# Recognition of an archaeal metallopeptidase domain by a helical minibinder

The target is a metallopeptidase domain-containing protein from a Thermoproteota archaeon, and the sequence used here may be a single domain of it. Its site is a largely hydrophobic surface of strands and loops, rich in tyrosine and aliphatic side chains. The binder is an 84-residue miniprotein.

Target sequence: MKENENREKLYSCKNFGDIFELVKDIVYKKYKKSRGGLSLYLVNAPTYILAYHIMGSNLIAINKIILDALYQITEDKRKINSYIFVVLLHEYLHSLGIYDERLVSKIEFEICQEFFGEDHITTQMINRGILEIFPELKFFPIKTKIKDGYEIVKDFDRSSTSKYIY

Starting binder sequence: MTEEERQERMIRLIEKMQKALNQIQNNPDGSEASEKFAGKLIVALILLHEALAGKGPELTDEDLDEIEQDYDELKQEVEEEENQ

Folding the sequences together gives this model.
């Protein structure tokens, strides 16, 4: 029952800011940890990078090349919102000081399993990889020339009442 | 350049670019030049961090020259726009 409510919250998100607020809320509920003051950039990076938090900065990057490909592969907002949730969760955990990739992956799996359920898209994406959810990506033509392309996402971190960084 | 010298250069580039990125984030002016500079800094920092960690492609001396040249040019653009 709680899993269904959390799934519906995720599906009702309309933009990156909505999804990020849900990420922060869920992490706070489970670990009592939070931070604010983060910015989101959509950047054209090599395709082995889905998203990135640059240590020592206040920003998260999502790879626009991959994200644009997913928008072309599917119109299923549930899949798209779940992808964005997972990549933001991963980088948000880095921004909270969890640097070890194996530990981050374990924590994000535990979060998604608890809040969305073992069978949910988010949990399966972490456990089995994005190609399990988006098999079309295997055959999607990715441009070989990476153009400079970036976008600053407006209204991303809406917490004007940022909690103190612990 | 030796491997050690290249790694030291990458670390210095990371420190310089991190500082610039933090300044943009702490003093957002919304200008097109600053947004362009920030986007290029982010990608360069990802490539440098990944190369140092041995996860991404190795960066050649020529790659580092290009990264630093882009930095210098974009920094100049930002400074010129601030003076207008």
């Amino acid at each position: 029952m709680k899993e269904n409510e959390n799934r519906e919250k995720l599906y009702s998100c309309k933009n990156f800011g909505d999804i990020f607020e849900l990420v922060k809320d869920i992490v706070y509920k489970k670990y009592k940890k939070s931070r604010g003051g983060l910015s989101l950039y959509l950047v054209n990076a090599p395709t082995y990078i889905l998203a990135y938090h640059i240590m020592g900065s206040n920003l998260i990057a999502i790879n626009k090349i991959i994200l644009d490909a997913l928008y072309q592969i599917t119109e299923d907002k549930r899949k798209i919102n779940s992808y964005i949730f997972v990549v933001l969760l991963h980088e948000y955990l880095h921004s909270l000081g969890i640097y070890d990739e194996r530990l981050v992956s374990k924590i994000e799996f535990e979060i998604c399993q608890e809040f969305f359920g073992e069978d949910h898209i988010t949990t399966q994406m972490i456990n089995r990889g994005i190609l399990e959810i988006f098999p079309e990506l295997k055959f999607f033509p990715i441009k070989t020339k990476i153009k400079d392309g970036y976008e600053i996402v407006k209204d991303f971190d809406r917490s004007s009442t940022s909690k103190y960084i612990y | 350049m030796t491997e050690e010298e290249r790694q030291e250069r990458m670390i210095r580039l990371i420190e310089k670019m991190q500082k610039a990125l933090n300044q943009i984030q702490n003093n957002p002016d919304g200008s097109e030049a600053s947004e362009k500079f920030a986007g290029k800094l982010i990608v360069a920092l990802i490539l440098l961090h990944e190369a140092l960690a041995g996860k991404g492609p190795e960066l050649t001396d020529e790659d580092l020259d290009e990264i630093e040249q882009d930095y210098d040019e974009l920094k100049q653009e930002v400074e010129e726009e601030e003076n207008q």

All structures and changes in binding described here are computed by a model that judges predicted interfaces, and none is measured.

In the starting design, the binder's second helix makes most of the contacts. Binder E35 and K36 lie against target Y150, and binder K40 forms a salt bridge with target D148. Binder A38, I42, V43, L45, I46 and L47 cover a nonpolar stretch that includes target Y41, V43, P46, I49, Y52, I54 and L59. From the first helix, binder L21 and Q25 also reach target L59.

Each candidate carries a replacement in the binder and is compared with the template, the best design up to that point.

## 1. G56T

The replacement G56T, in a binder loop, is predicted to leave binding about the same. The glycine only grazes target Y48, whereas threonine rests against it, and binder I46 picks up target I54. However, binder E50 and P57 both lose their contact with Y48. The tyrosine appears simply to change partners, with no net benefit, and the template keeps G56.

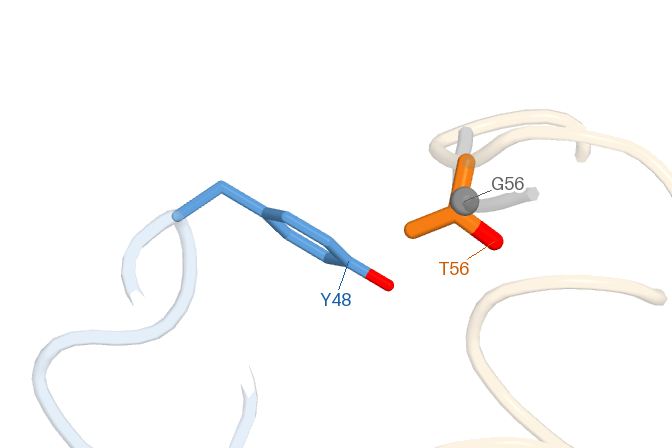
Binder replacement G56T beside target Y48, with the old side chain in gray, the new one in orange and target residues in blue. Only one of the repeated predictions is pictured each time, with dashes for its possible hydrogen bonds; some don't hold up in repeat predictions, and the text doesn't count them.

## 2. Q18F

With Q18F in the first helix, the candidate is expected to bind about as well as the template. The glutamine sits at the fringe of the target loop from I54 to S57, hardly touching it. Phenylalanine reaches target I54 and G56, but binder E50 loses contact with target I49. Any gain from burying the ring may be offset by the adjustment needed to house it. The replacement is not kept.

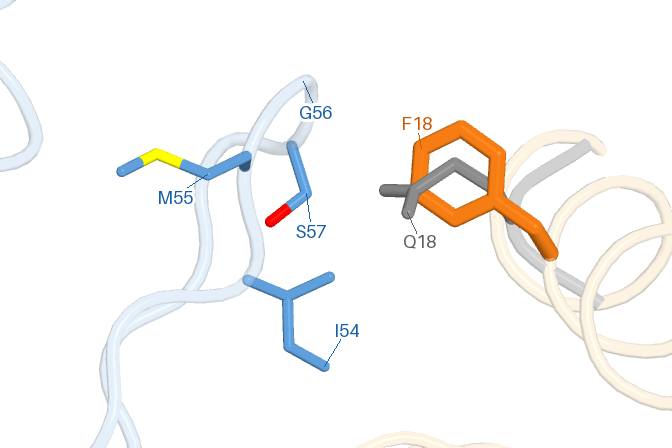
Binder replacement Q18F with target I54, M55, G56 and S57.

## 3. I46W

I46W, in the second helix, is predicted to impair binding. The isoleucine lies against target I49 and Y52, a good match of nonpolar surfaces. With tryptophan the model finds no reliable bound arrangement, so there are no new contacts to interpret. A plausible inference is that this spot suits a compact aliphatic group and cannot accommodate a broad, rigid indole. I46 stays.

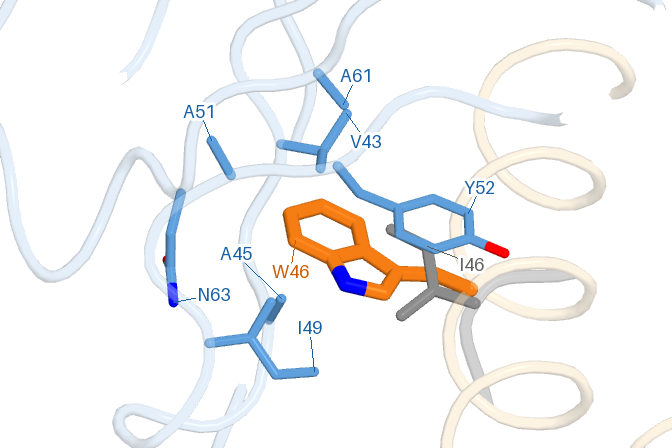
Binder replacement I46W among target residues including V43, I49, Y52 and A61.

## 4. E35A

The candidate carrying E35A is expected to be a much weaker binder. Although glutamate is charged, its role near the start of the second helix is to pack against target Y150 and I152, probably using its methylene groups. Alanine has little of that reach, and the variant cannot be placed on the target with confidence. The result suggests that a polar residue can supply important packing surface. The template retains E35.

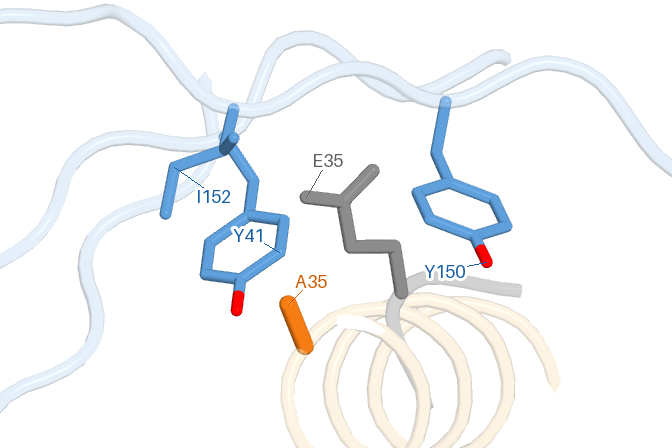
Binder replacement E35A with target Y41, Y150 and I152.

## 5. G39Q

Little change in binding is predicted for G39Q. In the template, this second-helix glycine faces target Y41, V43 and Y150 with only marginal contact. The variant adopts a different pose, in which the glutamine hydrogen-bonds to the backbone of target L137, F140 and I142.

The original interface may leave too little room for a long side chain here. The similar outcome therefore describes another way of binding and does not show that glutamine fits the original one. G39 is retained.

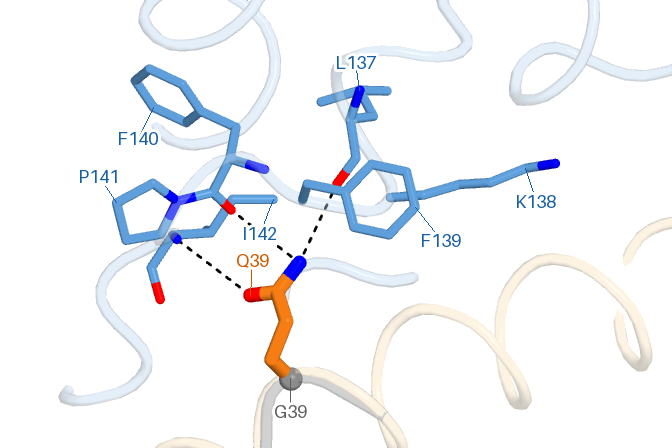
Binder replacement G39Q with target residues L137 to I142, the old binder being laid onto the new pose.

## 6. L45K

Introducing L45K is predicted to impair binding. The leucine, on the second helix, meets target I54 in a purely hydrocarbon contact. The lysine variant yields no trustworthy pose. Lysine would bring a charge toward a side chain that cannot compensate for its loss of hydration, which may account for the result. Leucine remains in the template.

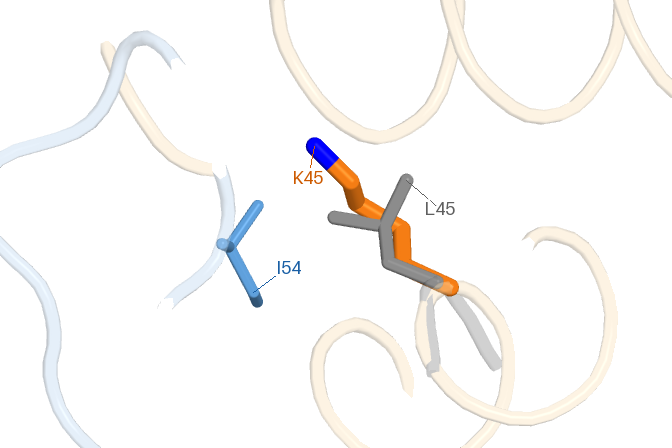
Binder replacement L45K next to target I54.

## 7. S34E

S34E is predicted to improve binding. Neither the serine nor the glutamate makes a persistent contact with the target, so the contacts do not explain the gain. Glutamate generally favors helix formation more than serine does, and it may steady the part of the second helix that presents binder E35, but this is conjecture. The S34E candidate becomes the template.

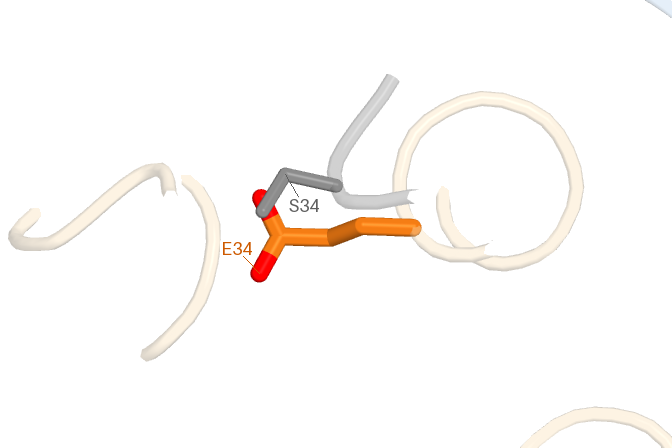
Binder replacement S34E, with no target residue near enough to be drawn.

## 8. H49F

Made on the S34E template, H49F is expected to give a far weaker binder. The histidine, late in the second helix, only brushes target Y52. Phenylalanine might in principle pack well against a tyrosine, but the model settles on no dependable complex for this sequence. The contacts thus offer no explanation, and the replacement is not adopted here.

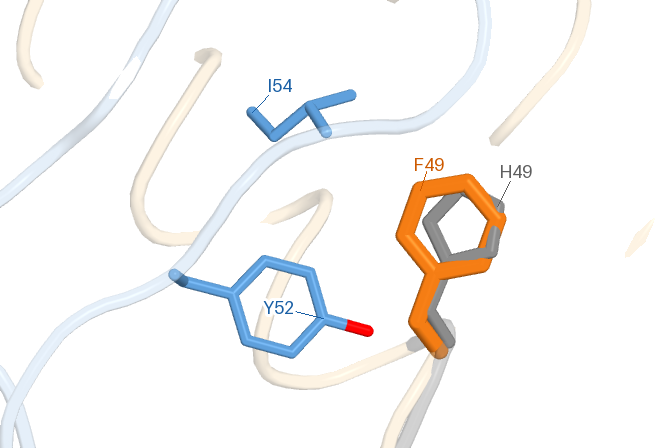
Binder replacement H49F with target Y52 and I54, the variant being laid onto the earlier design's pose.

## 9. Q18V

The Q18V candidate is expected to be a stronger binder. Where glutamine skims target I54, M55 and S57, valine sits against target G56. Other contacts appear as well: binder N22 hydrogen-bonds to the backbone of target G56 and packs against S57, and binder H49 now rests on target Y52.

Glycine leaves a loop's backbone exposed, and a short nonpolar side chain may let the first helix settle closely against it. Since phenylalanine made no difference on the starting design, size seems to matter along with hydrophobicity. The template is now Q18V/S34E.

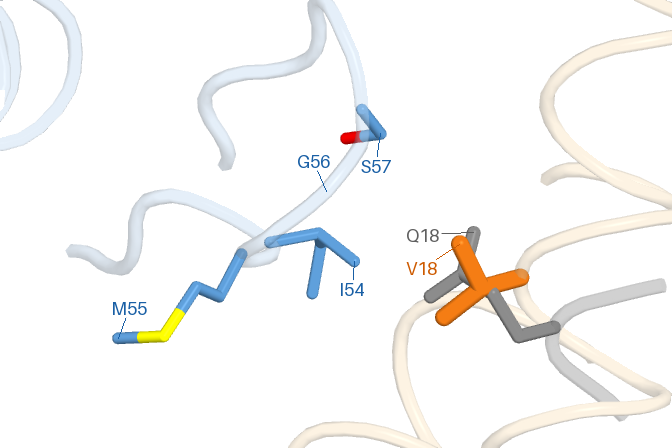
Binder replacement Q18V with the target loop residues I54, M55, G56 and S57.

## 10. I46K

A large impairment of binding is predicted for I46K. The isoleucine still contacts target I49 and Y52 in this template, while the lysine variant has no well-defined pose. Lysine would put a flexible, charged chain against a nonpolar surface. Taken with I46W, this suggests that the position needs both hydrophobic character and modest size. I46 is kept again.

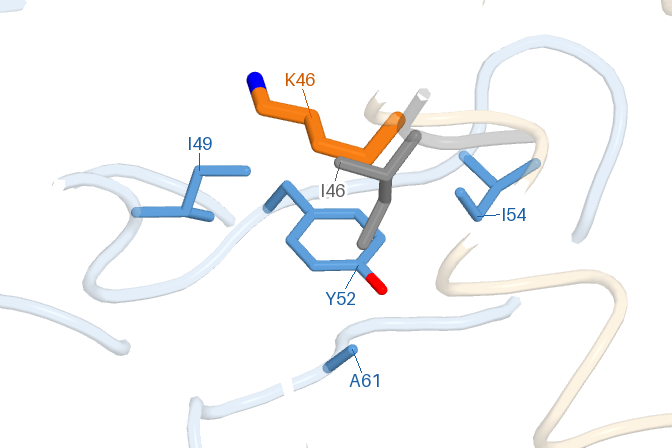
Binder replacement I46K with target I49, Y52, I54 and A61.

## 11. H49F

Made on the Q18V/S34E template, H49F is predicted to improve binding. The histidine here already lies against target Y52. Phenylalanine preserves that contact and extends to target M55, whose flexible thioether side chain is a good partner for an aromatic ring.

The only sequence difference from candidate 8 is Q18V, so the predicted effect of H49F depends on position 18. Valine may seat the binder so that residue 49 is properly presented to the tyrosine. A replacement rejected in one background can therefore be worth revisiting in another. The template becomes Q18V/S34E/H49F.

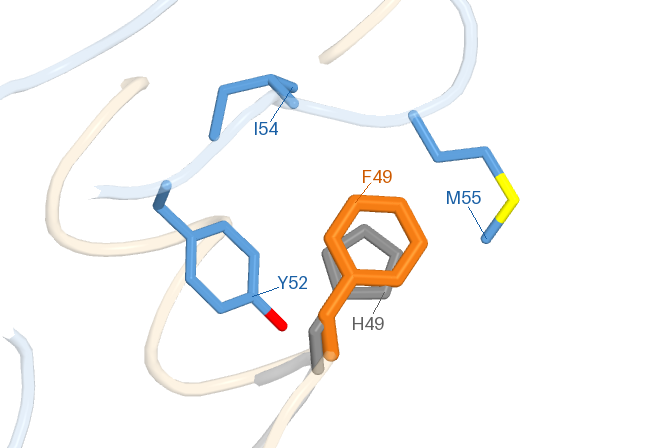
Binder replacement H49F with target Y52, I54 and M55.

## 12. Q25L

With Q25L, the design is expected to be a stronger binder. In the current template, this first-helix glutamine hydrogen-bonds to target S39 and packs against target L59. Leucine gives up the hydrogen bond and keeps the packing. Elsewhere, the backbone hydrogen bond between binder K36 and target Y150 disappears, as does the contact of binder I42 with target I54.

The predicted gain thus comes with no added contacts. Pairing leucine with leucine probably buries nonpolar surface at a lower desolvation cost than an amide incurs. Q25L joins the template.

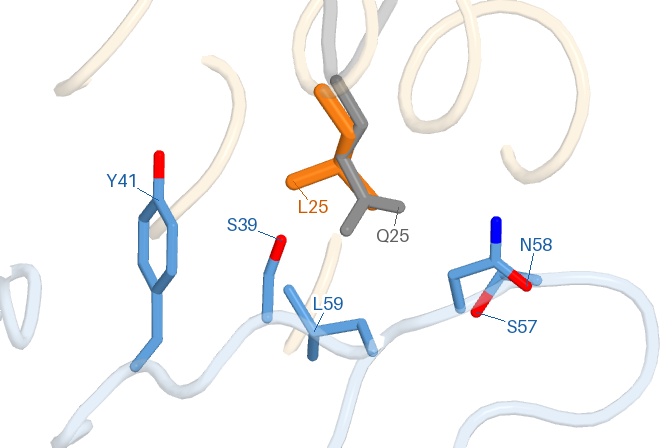
Binder replacement Q25L with target S39, Y41, S57, N58 and L59.

## 13. L25F

L25F, at the same position, is predicted to impair binding. Phenylalanine retains the leucine's contact with target L59 and also reaches target Y41, but binder L21 loses touch with target I54. The larger ring may nudge the first helix out of its preferred seat. Of the three side chains examined here, the medium-sized aliphatic one fares best, and L25 stays.

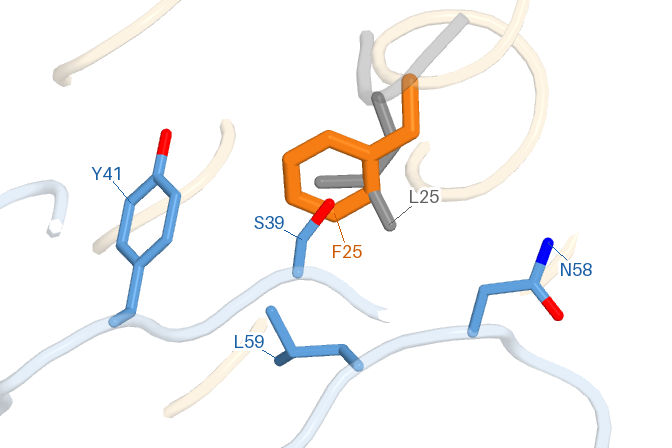
Binder replacement L25F with target S39, Y41, N58 and L59.

## 14. N22S

Binding is predicted to be greatly impaired by N22S. The asparagine, on the first helix, hydrogen-bonds to the backbone of target G56 and lies against target S57. Serine makes only glancing contact with either. Its hydroxyl can form hydrogen bonds, but the shorter side chain apparently cannot span the gap to this loop. The template keeps N22.

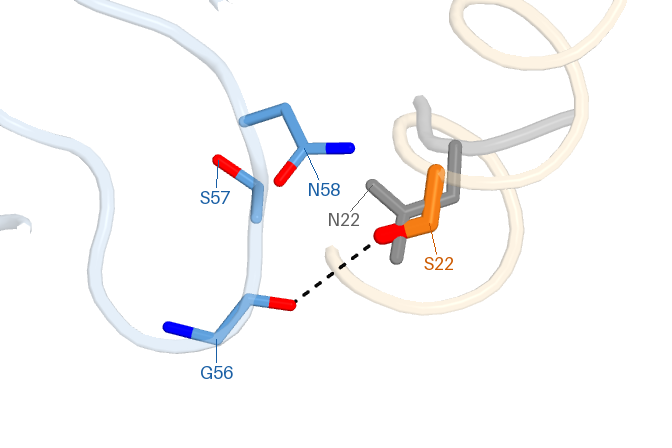
Binder replacement N22S with target G56, S57 and N58.

## 15. I42L

The I42L candidate is expected to be a much weaker binder. The isoleucine, in the middle of the second helix, contacts target Y41, V43 and L59. Leucine keeps all of these and adds target I54, while binder K36 loses its packing against target Y150.

These changes do not readily explain so large an effect. The two residues are isomers, and moving the branch point may alter the fit enough to shift the helix away from Y150. I42 is retained.

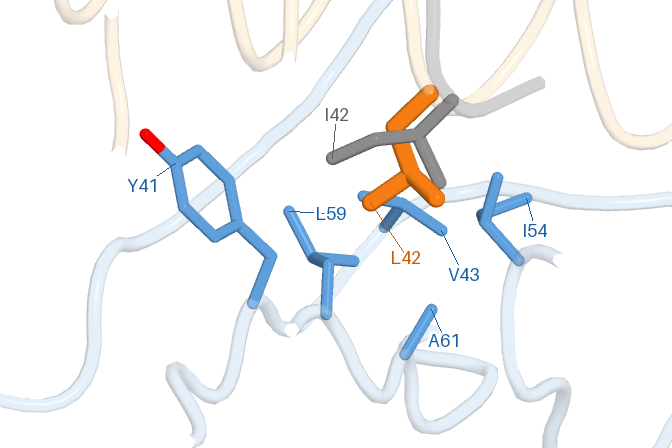
Binder replacement I42L with target Y41, V43, I54, L59 and A61.

## The resulting design

The best design is candidate 12, which carries Q18V/Q25L/S34E/H49F. It is expected to be a far stronger binder than the starting design, and its interface is modelled with confidence.

Final binder sequence: MTEEERQERMIRLIEKMVKALNQILNNPDGSEAEEKFAGKLIVALILLFEALAGKGPELTDEDLDEIEQDYDELKQEVEEEENQ

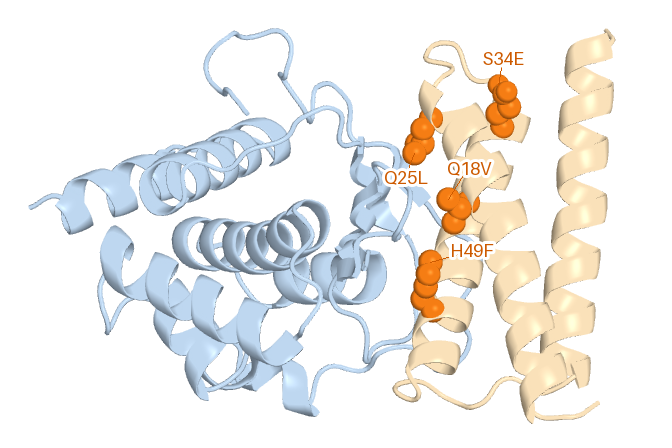
The whole final complex, with the target in pale blue, the binder in pale orange and the side chains that differ from the start as orange spheres.

## What this target asks of a binder

The predictions favor a core of closely fitted aliphatic side chains on the second helix. Binder I42 covers target Y41, V43 and L59, binder L45 meets target I54, and binder I46 meets target I49 and Y52. Toward one end, the model prefers the reach of E35 over alanine against target Y150 and I152. Toward the other, it prefers F49 against target Y52 and M55, with V18 in place. E34 is also favored, although it makes no lasting contact.

On the first helix, the predictions favor a small nonpolar V18 against target G56, the amide of N22 for that glycine's backbone, and L25 against target L59. The final model also holds salt bridges from binder K40 to target D148 and from binder K55 to target E101, and a hydrogen bond from binder E50 to target Y52, though no candidate replaces these residues.

The predictions argue against lysine at binder positions 45 and 46, large rings at 25 and 46, shortened side chains at 22 and 35, and even the swap to leucine at 42. Glutamine in place of G39 brings a different pose with no predicted gain. On this surface, the model favors side chains of the right shape and length over those that merely touch more of the target.